The binder, a nanobody, covers a mostly helical surface of a phage XkdN-like protein, together with a neighbouring loop. All structures and binding outcomes here are computer predictions, not measurements.

Target: MNMVDRLLKADVVNKLAERPEKKVKMERLSKLFGFDFIITLRAIDPERYADIQKMAVDFTNGSADNIDIYQMQTQTLLAGIADPDLKNKDLLEKFGAVLPGDIIRKLFLAGEIADLTAQITELNGYTTQEKADKAVKN

Starting nanobody: QVQLQESGGGLVQAGGSLRLSCAASGNIFRIDAFGWYRQAPGKEREFVAAITSGGSTKYADSVKGRFTISRDNAKNTVYLQMNSLKPEDTAVYYCASWLRGYWGQGTQVTVSS

Predicted structure:
């Protein structure tokens, strides 16, 4: 059976809609709340990355206070966290979150945001510099 | 290390041109967006230009029509072509990665009258 025949028989549409996922235990938050705080990261479609960048560029107002970088990282995490559902209305109200990304900045430290963003990037099939360095060491 | 390295600064007469480069390491470059910023002595750092992974651009009003941001994905490099330079463009110019939040060390641009 050739590759075309295999694709025609497989449940291709549903399987392709299922993007790579990874569960991550947040150590600081787990200790703080007293239960395993586990989030599910999911790969972001490349067109969604481009949309996030356009939104961050559109919010740029000439200030160099790093707001455009935070907008980019915050929107990336909001798009790349499959669980918990950070758009849940009751959760947003409890955290006093006004904008879609407010809960990201209220919940995570800057270093956690950077680490999670890197892991989402790896789920999209890109290799981080750290991982590439380990692979080349021989 | 993933780092950003600016180059191409220097002293130039008013009306002249300079091209700044920002070299990045690693393969994350292609999905990243980058910005150029500048800081003159005694002033806050201000936005100059940005470019998305798809090539869309934005400029500060003060540089629009004179500066052009571009990228070369094969060389992992972002450029800022600065034409019709004015003394008020004198500053340290920084590039930044928007996805990872990295900043370069800066390159000095000085425009004399």

Numbering runs sequentially along each chain, not by an antibody scheme. Every mutation is made in the nanobody, and each design is compared with the parent sequence, the best so far.

## Design 1

Ala50 lies in CDR2 and has no assignable contacts, since the starting nanobody lacks a reliable pose. What does p.Ala50Met mean for binding?

Prediction: Enhanced binding. Met50 rests against target Val57, probably because its longer nonpolar chain reaches a surface that alanine cannot. This becomes the parent sequence.

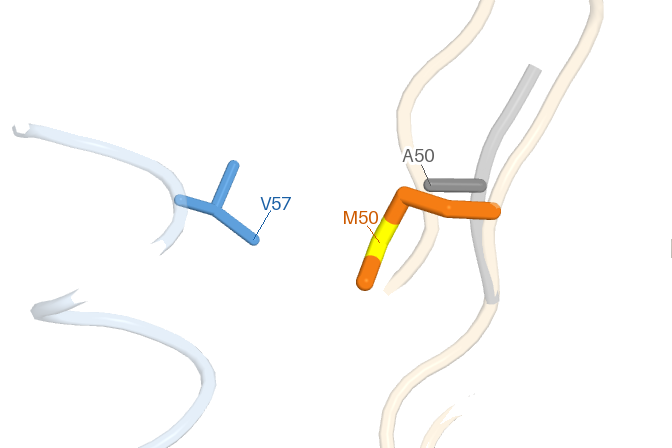
p.Ala50Met beside target Val57, with the old side chain gray, the new one orange and target residues blue. Here and below, any dashes link polar atoms that lie close in one sampled model; only those that persist from model to model count as bonds in the text.

## Design 2

Leu99 in CDR3 contacts target Tyr49, Thr76, Thr117 and Thr121, and its backbone hydrogen-bonds to Gln73. How would you describe the impact of p.Leu99Ser?

Prediction: Strongly negative, most likely. No dependable pose remains. Small, polar serine presumably cannot fill the space between these helical residues.

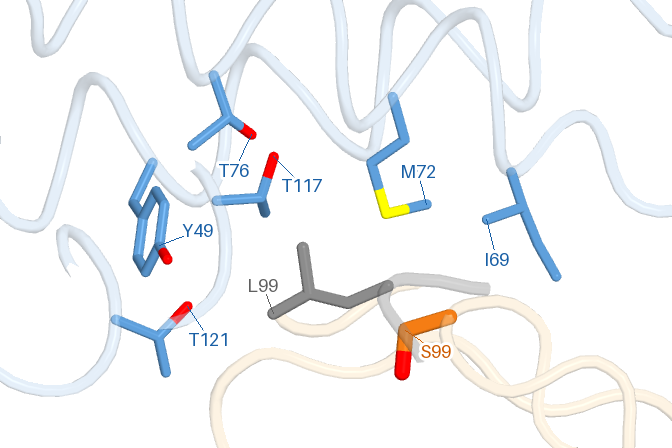
p.Leu99Ser with target Tyr49, Thr76, Thr117 and Thr121.

## Design 3

Ile28 in CDR1 leans on target Thr121. True or false: p.Ile28Leu makes the nanobody a weaker binder.

Prediction: True, it is expected to become much weaker, and its placement turns uncertain. Both residues are equally large and nonpolar, so isoleucine's branch next to the backbone may be what matters.

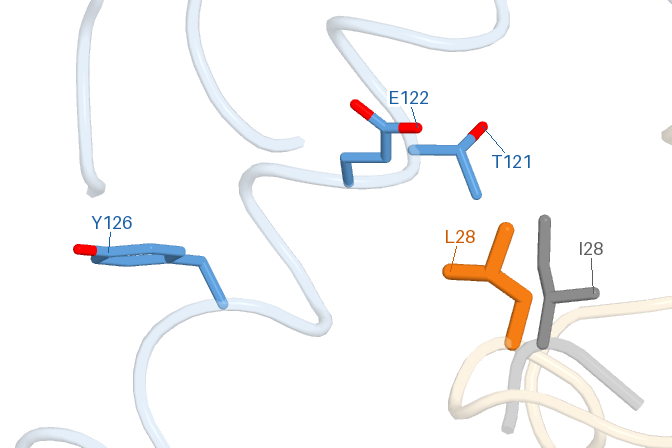
p.Ile28Leu near target Thr121, Glu122 and Tyr126.

## Design 4

Gly101 in CDR3 only grazes target Ile69 and Gln73. Summarise the binding consequence of p.Gly101Phe.

Prediction: Greatly reduced binding, with no trustworthy pose. The ring may not fit, or the loop may need glycine's backbone freedom.

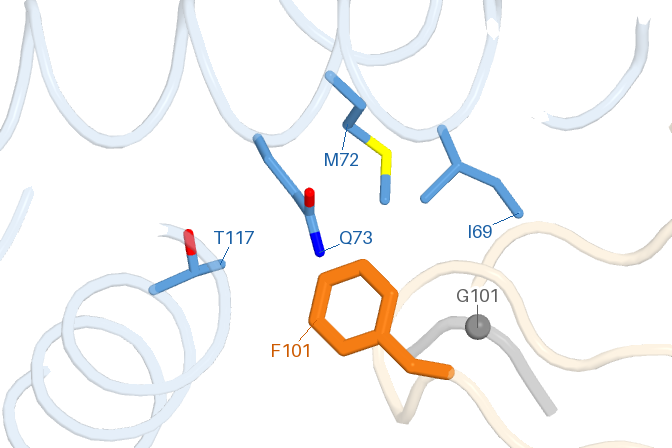
p.Gly101Phe near target Ile69, Met72 and Gln73.

## Design 5

Arg100 in CDR3 makes slight contact with target Gln73. What impact would you expect from p.Arg100Ser?

Prediction: Negative, most likely. The model no longer settles on a pose. Arginine's one light contact does not explain the loss.

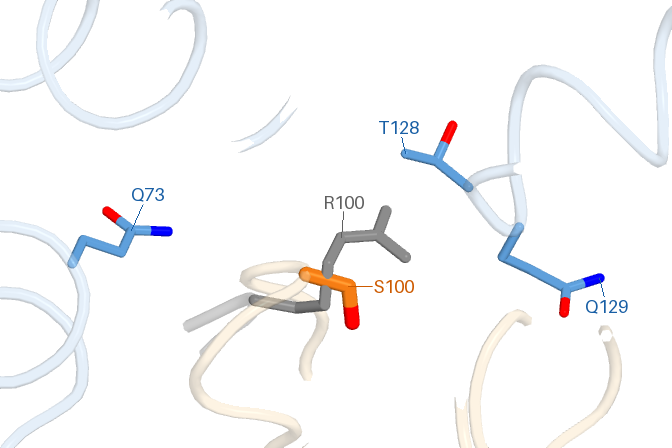
p.Arg100Ser near target Gln73, Thr128 and Gln129.

## Design 6

Leu99 still sits among target Tyr49, Thr76, Thr117 and Thr121. True or false: p.Leu99Asp weakens binding.

Prediction: True, modelled binding is far weaker, and no clear pose emerges. Like serine, aspartate gives up leucine's nonpolar bulk, and burying its charge probably adds a cost.

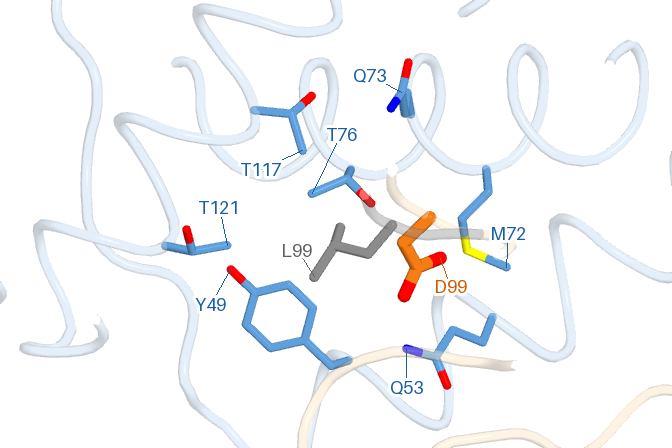
p.Leu99Asp laid onto the parent's pose, with target Tyr49, Thr76, Thr117 and Thr121.

## Design 7

Ile31 in CDR1 nestles against target Tyr49, Thr121 and Tyr126, with a backbone hydrogen bond to Gln53. Summarise the consequence of p.Ile31Leu for binding.

Prediction: Sharply reduced binding, without a reliable pose. Moving a single methyl group is enough, which suggests a close fit to isoleucine's shape.

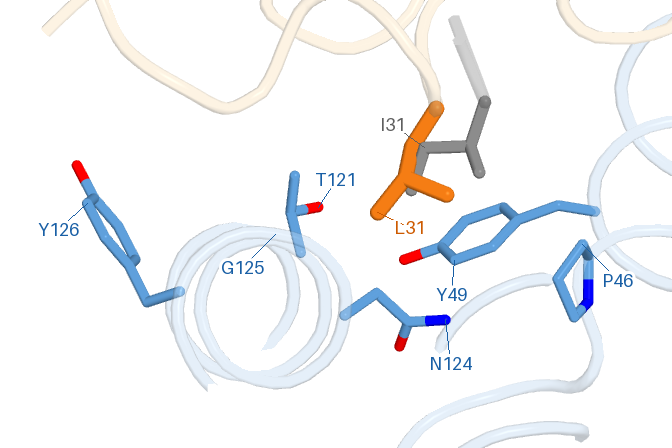
p.Ile31Leu among target Tyr49, Thr121 and Tyr126.

## Design 8

In CDR3, Ser97 brushes target Ile69, and Arg100 brushes target Gln73. How would you describe the impact of p.Ser97Thr + p.Arg100Met?

Prediction: Strongly negative, most likely, and the placement is unresolved. Losing arginine may contribute, as in design 5, but the two mutations cannot be separated and their sparse contacts offer no explanation.

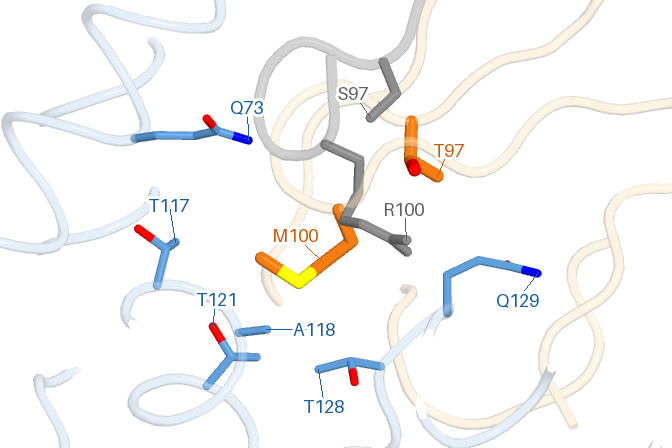
p.Ser97Thr + p.Arg100Met near target Gln73, Thr117 and Thr128.

## Design 9

In CDR1, Ile31 meets target Tyr49, Thr121 and Tyr126, while Ala33 lies against target Gln53. True or false: p.Ile31Tyr + p.Ala33Asp makes a weaker binder.

Prediction: True, it is computed to be much weaker, with no credible pose. Tyrosine could crowd a site that already disfavors leucine, and aspartate puts a charge at a close contact. Either or both may be responsible.

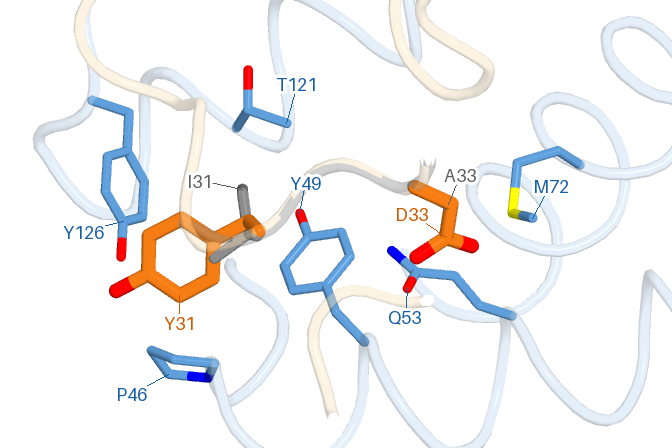
p.Ile31Tyr + p.Ala33Asp laid onto the parent's pose, with target Tyr49, Gln53, Thr121 and Tyr126.

## Design 10

Ile28 touches target Thr121, and Trp98 in CDR3 spans target Val57, Asp68, Ile69 and Met72. Summarise the binding consequence of p.Ile28Val + p.Trp98Phe.

Prediction: Greatly enhanced binding, in a shifted pose. Val28 meets target Thr121, Glu122 and Asn124. Phe98 keeps Ile69 and Met72, and its backbone hydrogen-bonds to Gln73, while Leu99 loses its bond to that residue. Nanobody Ile31 trades target Tyr126 for Asn124.

Smaller side chains that retain branching at 28 and a ring at 98 may let the nanobody seat better, though neither mutation can take the credit alone. Both enter the parent sequence.

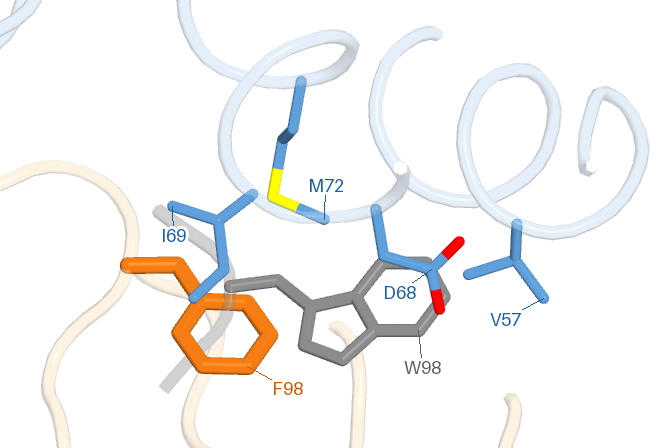
The p.Trp98Phe mutation with target Val57, Asp68, Ile69 and Met72.

## Design 11

Lys58 in CDR2 lies against target Val57 and Ala64. What is the likely impact of p.Lys58Leu?

Prediction: Positive, most likely. Leu58 contacts target Thr60, Gly62, Ala64 and Ile67, and nanobody Lys64 gains a hydrogen bond to the Gly62 backbone, although a few contacts elsewhere lapse. A compact, uncharged side chain seems to suit this largely nonpolar loop. Leu58 joins the parent sequence.

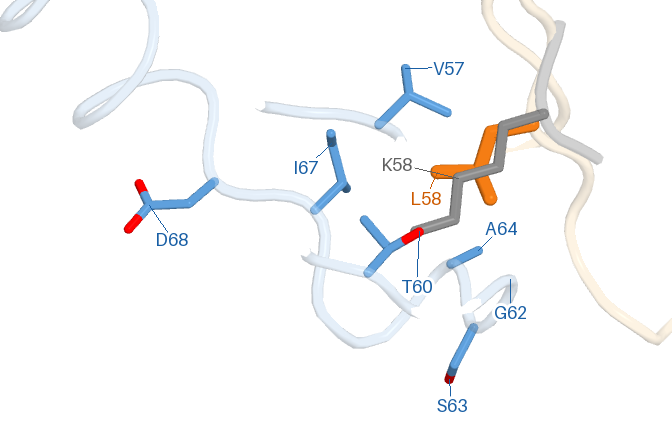
p.Lys58Leu beside target Thr60, Gly62, Ala64 and Ile67.

## Design 12

Val28 contacts target Thr121, Glu122 and Asn124, while Thr57 in CDR2 skims target Val57. True or false: p.Val28Leu + p.Thr57Asp weakens binding.

Prediction: True, expected binding falls steeply. Leu28 keeps those neighbours and adds target Gly125, but nanobody Asn27 stops packing there. Asp57 remains a glancing contact. Design 3 makes leucine a suspect, though the new charge could also contribute.

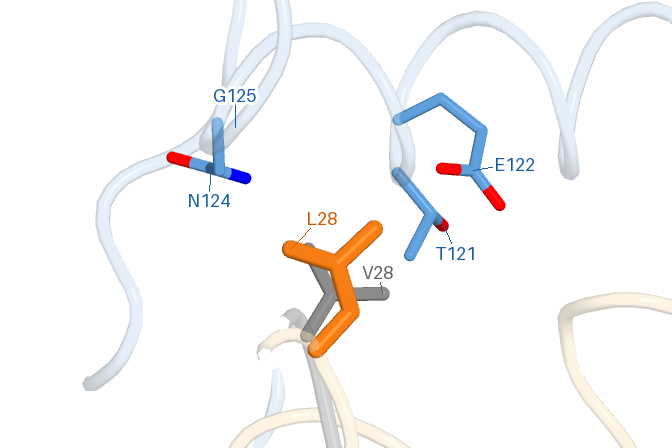
The p.Val28Leu mutation with target Thr121, Glu122, Asn124 and Gly125.

## Design 13

Leu58 rests on target Thr60, Gly62, Ala64 and Ile67. Summarise what p.Leu58Met does to binding.

Prediction: Reduced binding. Met58 retains all of these contacts and adds target Ser63, so lost contacts are not the explanation. Perhaps the flexible chain is costlier to hold in place than leucine.

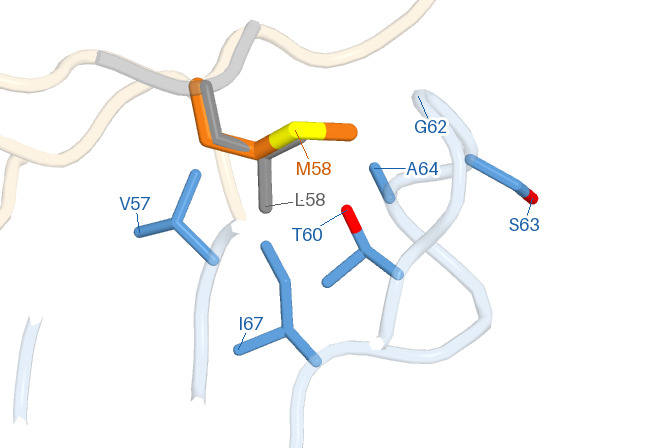
p.Leu58Met beside target Thr60, Gly62, Ser63, Ala64 and Ile67.

## Design 14

Leu58 again starts against target Thr60, Gly62, Ala64 and Ile67. How would you describe the impact of p.Leu58Arg?

Prediction: Strongly negative, most likely. Arg58 leaves those residues to lie on target Val57 and form a salt bridge with target Asp58. Nanobody Lys64 loses its hydrogen bond to Gly62. The ion pair apparently cannot repay the lost hold on the loop, consistent with lysine also trailing leucine.

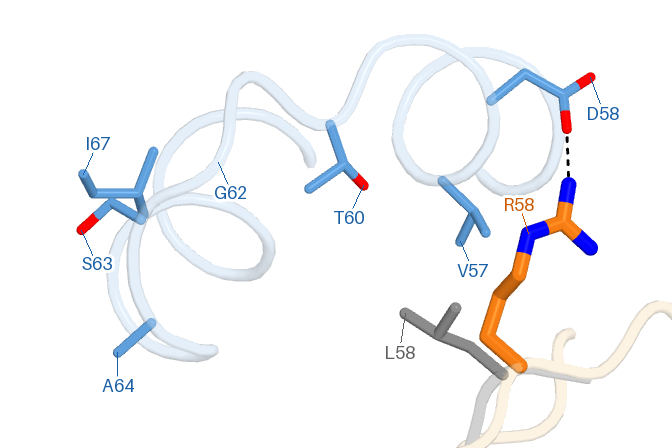
p.Leu58Arg with target Val57, Asp58, Gly62 and Ala64.

## Design 15

Ala33 in CDR1 and Thr52 in CDR2 both press against target Gln53. True or false: p.Ala33Ser + p.Thr52Gln makes a weaker binder.

Prediction: True, it is modelled as far weaker, with no convincing pose. Both side chains grow and may crowd Gln53, but their separate effects are unknown.

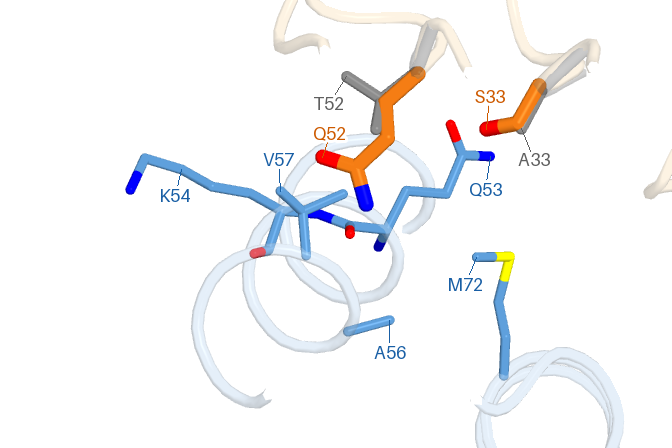
p.Ala33Ser + p.Thr52Gln laid onto the parent's pose, near target Gln53, Lys54 and Val57.

## What the target asks of a binder

The best sequence is design 11, carrying p.Ile28Val + p.Ala50Met + p.Lys58Leu + p.Trp98Phe. It has a confidently modelled interface and far better predicted binding than the start.

Final nanobody: QVQLQESGGGLVQAGGSLRLSCAASGNVFRIDAFGWYRQAPGKEREFVAMITSGGSTLYADSVKGRFTISRDNAKNTVYLQMNSLKPEDTAVYYCASFLRGYWGQGTQVTVSS

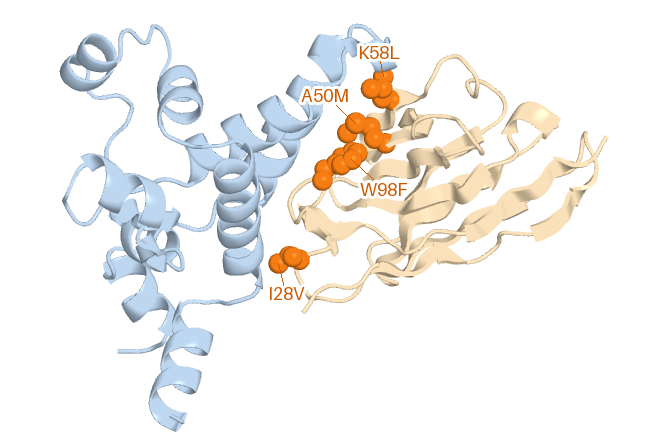
The final complex, target pale blue and nanobody pale orange, with side chains that differ from the start as orange spheres.

The predictions favor nonpolar side chains of particular shapes. On the helices, CDR1 does best with residues branched next to the backbone: Val28 against target Thr121, Glu122 and Asn124, and Ile31 against Pro46, Tyr49, Thr121 and Asn124. In CDR3, Phe98 covers target Ile69, while Leu99 meets Tyr49, Met72 and Thr117. In CDR2, Met50 reaches target Val57 and Ile67, and Leu58 holds the loop around Gly62 and Ala64.

Hydrogen bonds complete the modelled fit. Nanobody Ile31 and Ser53 bond to target Gln53, Asn27 to Gly125, Lys64 to Gly62, Phe98 to Gln73 and Leu99 to Ala118, mostly through backbone atoms.

The predictions also favor keeping Arg100 and Gly101 and, on evidence from paired mutations only, small residues at 33 and 52. They argue against leucine at 28 or 31, small polar or acidic residues at 99, and long flexible or positively charged side chains at 58, even when these offer an extra contact or a salt bridge.